Side-chain swaps in a minibinder against a Nonomuraea protein

An arginine stood out on one helix of the site, a long, charged side chain among mostly nonpolar neighbours, close to the open edge of a beta strand. It belonged to our target, a putative restriction endonuclease domain-containing protein from Nonomuraea.

The target had this sequence: MIRPVEERYRTVRELFPELRTEVFNGRIVVNDTGTWQHNTILAQVLFQLMPVVAERGWEIWPNITIFLGAEADRYVPDLTVVPQRPVMESDEAVRGDSTLLLVDVVAAGGAYDDHVVKPLGYAPAGVPLYLVIDPFQRLVKLYSEPGRDGYTRETVEPVGAPLTLPAPWDHPLDTGGLLCV

The 65-residue minibinder started as: DSAVTGVRRITARRLEFAFMGVPVTYRDASESDSDDVSPEERARLLASLERFVAGFERWYRENYL

Predicted starting complex, target first:
């Protein structure tokens, strides 16, 4: 039996492709566009990642669904970095184990999702790196080393301290200016 | 006979409804869940709801009529 949530989810994506539509435990969540503050942080992250992404022949996308499994939740991170020709589940969804980095900037009301729920979905899907930038707690958190029951490594730095993205990036992320506005 | 039922406002920036029996939450990516919204924000939130309802009803008419 195909779940009604999956059919309705696909319909909502078709009707409002410009919005982020996610699935959390059988509930469809439609997120309107971010605030200018949220988008400013994302722009700073993009600015820092793009030179590495371009040099490596990778790609970075703002609005793609991460496929976690047929009956699993559906999350849309703020930024998704993939290698050239990643494995797609559909035109709108990429397999989690075909990504290089996922990034979320915490928005109001979303902290539990980003800090707790999404890491538990991303890790068993094989997402190698998940970066959470929390402007409310003023910290950055990198989840790495995915396993069946979650990530086995969590690196937390206060905003302002550099955070090194591990292999294949091997590149520092300067968190210093991300939250100044 | 409607694709959207049970519309309710949880906060000024969060709406809940059902789309053909499936629960849906629409949320504004604002910095606050405060019910104290400006007239401009209220108009924008209402327009967003109207757009969602119209889109779902159009889809329903095209696929079930």
């Amino acid at each position: 039996m195909i779940r009604p949530v999956e059919e309705r989810y696909r319909t909502v994506r078709e009707l409002f492709p410009e919005l982020r539509t996610e699935v959390f435990n059988g509930r469809i969540v439609v997120n309107d566009t971010g605030t200018w503050q949220h988008n400013t942080i994302l722009a700073q992250v993009l600015f820092q990642l793009m030179p590495v992404v371009a040099e490596r022949g990778w790609e970075i996308w703002p609005n793609i669904t991460i496929f976690l499994g047929a009956e699993a939740d559906r999350y849309v991170p703020d930024l998704t970095v993939v290698p050239q020709r990643p494995v797609m589940e559909s035109d709108e969804a990429v397999r989690g184990d075909s990504t290089l980095l996922l990034v979320d900037v915490v928005a109001a009301g979303g902290a539990y999702d980003d800090h707790v729920v999404k890491p538990l979905g991303y890790a068993p899907a094989g997402v190698p790196l998940y970066l959470v930038i929390d402007p409310f707690q003023r910290l950055v958190k990198l989840y790495s080393e995915p396993g069946r029951d979650g990530y086995t490594r969590e690196t937390v730095e206060p905003v302002g301290a550099p955070l090194t993205l591990p292999a294949p990036w091997d590149h520092p992320l300067d968190t210093g200016g991300l939250l100044c506005v | 006979d409607s694709a959207v039922t049970g519309v309710r406002r949880i906060t000024a920036r969060r709406l809940e409804f059902a789309f053909m029996g499936v629960p849906v939450t629409y949320r504004d990516a604002s910095e606050s869940d405060s019910d104290d919204v400006s007239p401009e924000e209220r108009a924008r939130l209402l327009a967003s709801l109207e757009r969602f309802v119209a889109g779902f009803e159009r889809w329903y008419r095209e696929n079930y009529l």

Every structure here was predicted, and every outcome came from comparing modelled interfaces, with nothing measured.

In the starting model, the binder's third strand paired with the target's backbone at I28, V30 and D32. Binder residues F19, M20 and V22 gathered around that arginine, target R8, while F52, F56 and W59 on the binder's helix covered a patch around target L15 and F16. Each round made one swap in the current lead, the best design up to that point.

Round one tried F19->Y on the binder's second strand, and it came out behind in the prediction. The phenylalanine had rested against target R8, T11 and V12. The tyrosine variant could not be placed reliably, so I can only infer that a hydroxyl suited this largely nonpolar spot poorly.

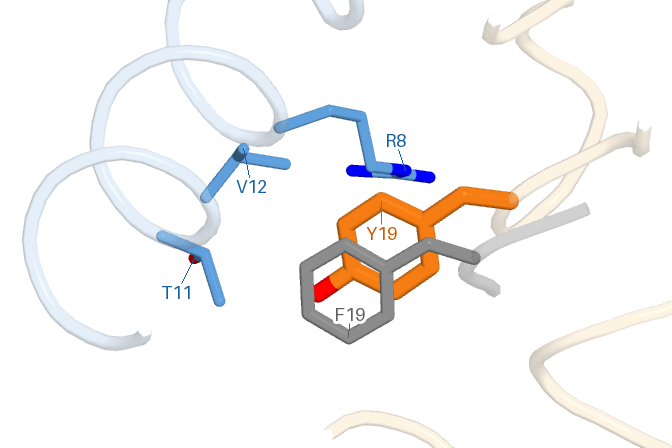
F19->Y is shown with the old side chain in gray, the new one in orange, and target R8, T11 and V12 in blue. These views use one predicted model apiece and draw its polar contacts as dashes; some don't hold up in repeat predictions, and the text doesn't count them.

With R13->N, in a binder loop, predicted affinity increased. Neither residue kept a steady hold on the target in this comparison, so the contacts did not explain the gain. The N13 variant became the current lead.

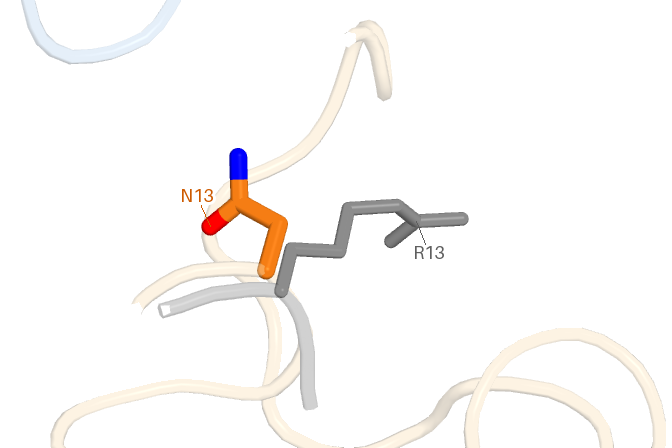
R13->N is shown, with no target residue near enough to draw.

Round three tested F19->I, and the modelled interface deteriorated badly. The ring that had lain on target R8, T11 and V12 was gone, and no dependable arrangement emerged. Isoleucine is nonpolar too, which suggested that the ring's shape and reach mattered.

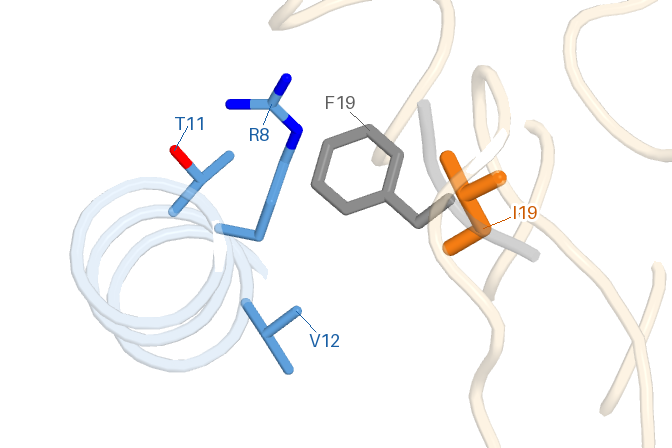
F19->I is laid onto the earlier design's pose, beside target R8, T11 and V12.

Next came V22->F on the third strand, which was expected to be a much weaker binder. Valine had nestled among target P4, V5, R8 and I28. With phenylalanine the binder's placement became uncertain, probably because the ring was too large for that hollow.

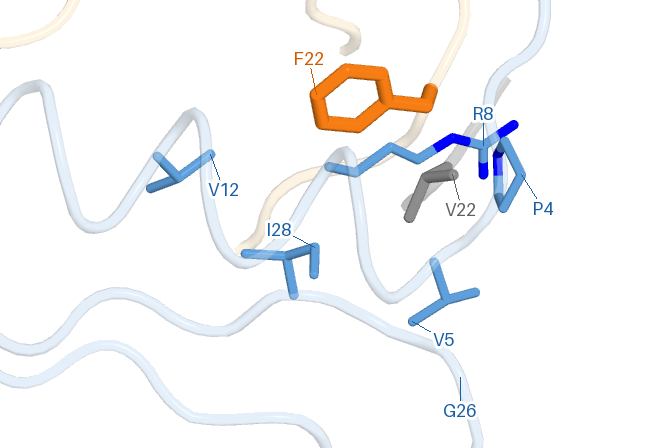
V22->F appears among target P4, V5, R8, V12, G26 and I28.

In round five, binder R27->H left the prediction about level, and arginine stayed. Histidine kept the backbone hydrogen bonds to target V30 and D32. It gave up a salt bridge to target D113, but also removed a positive charge from beside the target's own R27, and those effects may have cancelled.

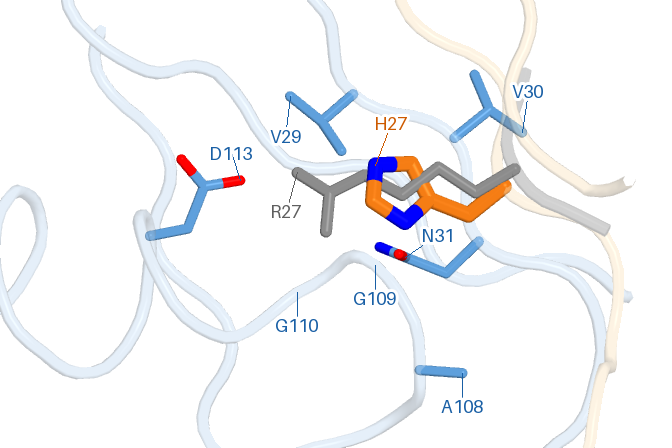
Binder R27->H is shown with target residues including V29, V30, G109 and D113.

The loop swap M20->Y fell far behind in the prediction. Methionine had leaned on target R8 and hydrogen-bonded to it through the backbone. The variant gave no trustworthy pose to inspect, though a bulky, rigid ring may have been hard to accommodate there.

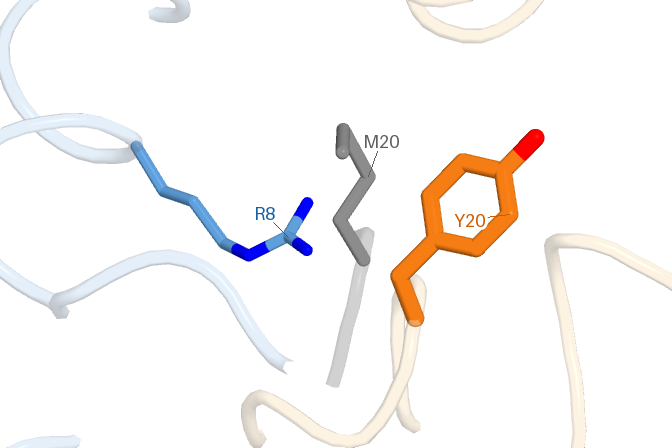
M20->Y is seen next to target R8.

Round seven made R14->V on the second strand, and the modelled interface improved. Arginine had made no lasting contact, and valine only grazed target A108 and G109. However, binder R27 now settled against target G109 and G110, and binder D33 hydrogen-bonded to the G109 backbone, while binder E31 lost a hydrogen bond to target T35. A smaller, uncharged residue perhaps let its neighbours approach that surface. V14 was carried forward.

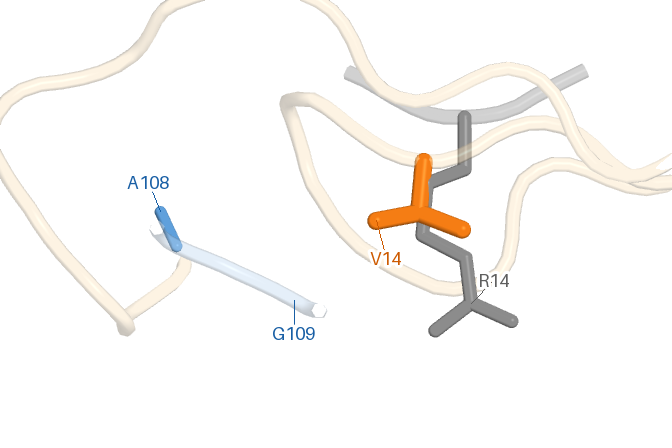
R14->V is shown near target A108 and G109.

On the binder's helix, F56->L was expected to give a stronger binder, and it joined the current lead. Phenylalanine had touched target V12, L15 and F16, whereas leucine reached only F16. Leucine generally suits helices, but the contacts alone did not account for the improvement.

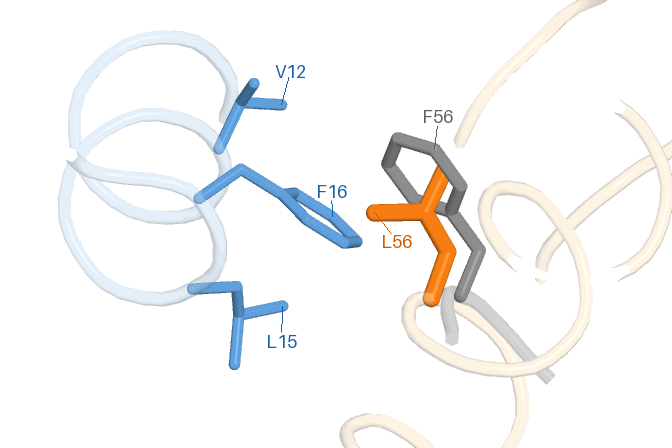
F56->L is drawn with target V12, L15 and F16.

Round nine, Y26->F, made no appreciable difference to predicted affinity. This third-strand ring still lay against target V30 but lost its contact with target D32, including a hydrogen bond. The hydroxyl apparently added little on balance. The current lead kept tyrosine.

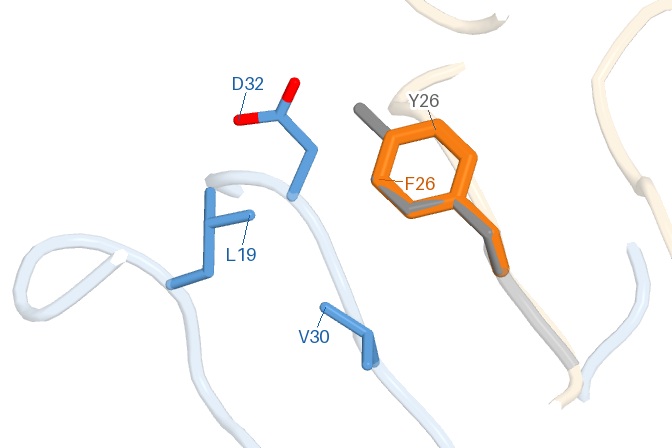
Y26->F appears beside target L19, V30 and D32.

With M20->E, predicted affinity decreased. Glutamate stayed against target R8 and formed a salt bridge with it, but the backbone hydrogen bond disappeared. Charged groups pay a price for shedding water, and the new pairing may not have covered both that cost and the lost bond.

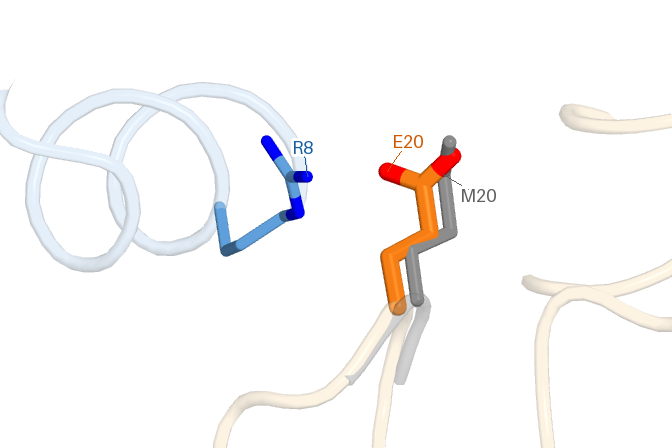
M20->E is shown alongside target R8.

Round eleven introduced V22->Y, and the modelled interface deteriorated sharply. Tyrosine touched target V5, R8 and G26 but lost valine's contacts with P4 and I28, and binder M20 no longer rested on target R8. As with phenylalanine, an aromatic ring seemed too big to sit in the hollow.

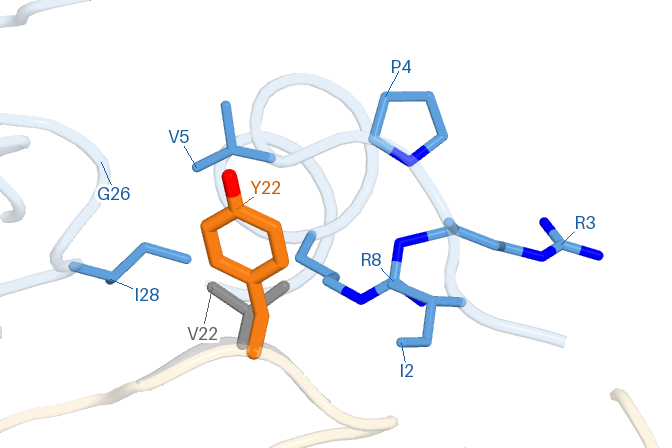
V22->Y is shown with target residues including P4, V5, R8, G26 and I28.

Then M20->V came out even in the prediction and was not adopted. Valine preserved both the packing against target R8 and the backbone hydrogen bond. Set beside tyrosine and glutamate, it suggested that a nonpolar residue of modest bulk sufficed, provided that bond survived.

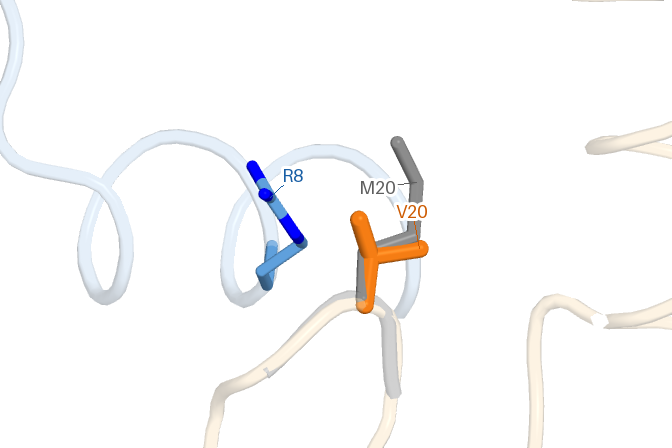
M20->V is drawn beside target R8.

In round thirteen, the loop swap E31->D left predicted affinity essentially unchanged. Glutamate had lain against target Q37 and hydrogen-bonded to it, while the shorter aspartate merely brushed target T35, Q37 and F136. That bond was probably worth little, as is common where water competes. E31 remained.

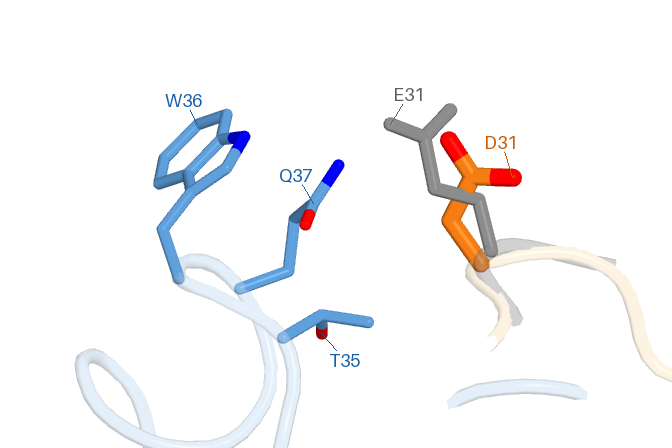
E31->D appears with target T35, W36 and Q37.

Reversing a charge on the binder's first strand, R8->E, neither helped nor hurt the modelled interface. Neither side chain engaged the target consistently, and the swap was set aside.

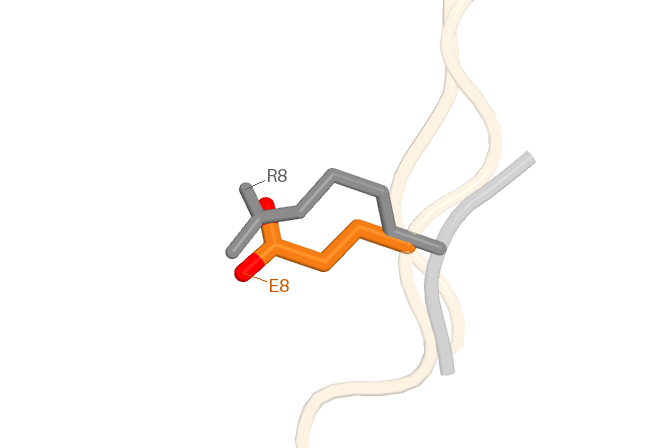
Binder R8->E is shown, with no target residue within drawing distance.

Round fifteen tried F19->Q, and predicted affinity decreased steeply. The model found no convincing pose to replace the one with phenylalanine on target R8, T11 and V12. Tyrosine had cost less than either isoleucine or glutamine, which pointed to a preference for an aromatic ring, ideally one without a polar tip.

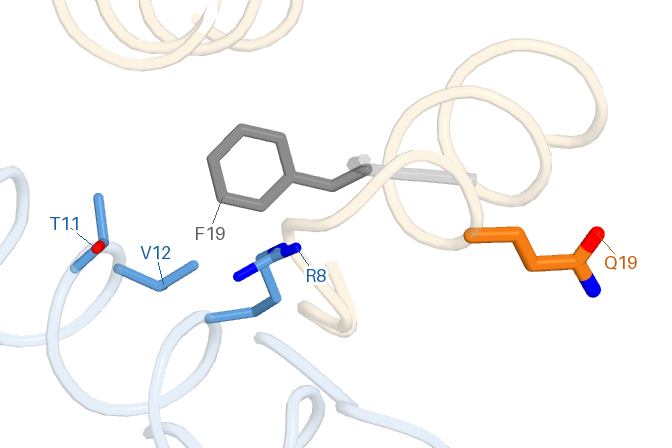
F19->Q is overlaid on the earlier design's pose, with target R8, T11 and V12.

Just past the third strand, D28->A came out ahead in the prediction. Aspartate had pressed its negative charge close to target D32, which alanine only skimmed. Binder A29 gained contact with target D32, and binder N13 and D33 with target A108. Relief of charge repulsion was the likely reason, and A28 entered the current lead.

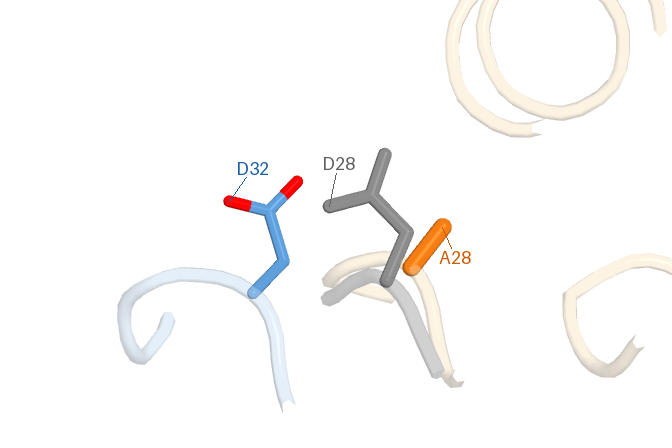
D28->A is seen beside target D32.

Round seventeen, V22->I, was expected to bind about as well as the current lead, which retained valine. Isoleucine met the same target residues, P4, V5, R8 and I28. The hollow seemed to tolerate an extra carbon on a branched side chain without rewarding it.

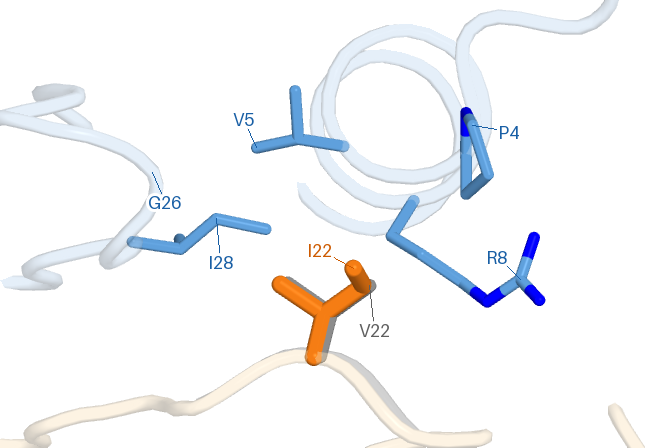
V22->I is drawn among target P4, V5, R8, G26 and I28.

Round eighteen repeated binder R8->E, now with A28 present, and the prediction again held level. The position still had no stable contact with the target, and although binder D33 slipped away from target A108, there was no evident cost. Arginine was kept.

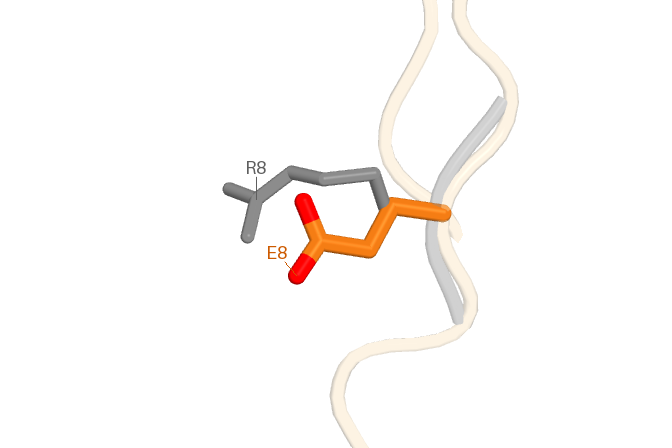
Binder R8->E appears with no target residue close enough to include.

The best design overall therefore carried R13->N, R14->V, F56->L and D28->A. It came out far ahead of the start in the prediction, with a confidently modelled interface.

Its sequence was: DSAVTGVRRITANVLEFAFMGVPVTYRAASESDSDDVSPEERARLLASLERFVAGLERWYRENYL

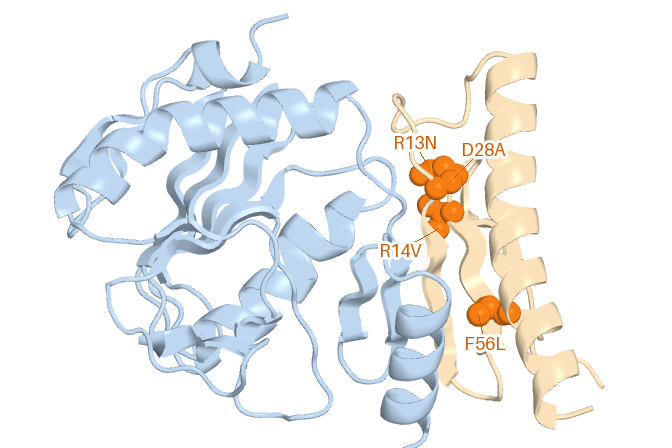
The whole final complex is shown with the target in pale blue, the binder in pale orange, and side chains that differ from the start as orange spheres.

So what did this target want from a binder? The predictions favored a strand paired with target I28, V30 and D32, flanked by closely fitted nonpolar side chains. Around target R8, that meant phenylalanine at binder position 19, valine or isoleucine at 22, and methionine or valine at 20 with its backbone hydrogen bond intact. Tyrosine or phenylalanine served at binder position 26, and arginine or histidine at 27. On the binder's helix, leucine was preferred to phenylalanine at 56, beside F52 and W59, which covered the nonpolar patch but were never varied.

At the edges, the predictions favored smaller, uncharged binder residues: asparagine at 13, which in the final model hydrogen-bonded to the backbone of target A108, valine at 14 and alanine at 28. The things they argued against were replacing the binder's F19, putting an aromatic ring at 22, using tyrosine or glutamate at 20, and leaving a negative charge at 28 next to target D32.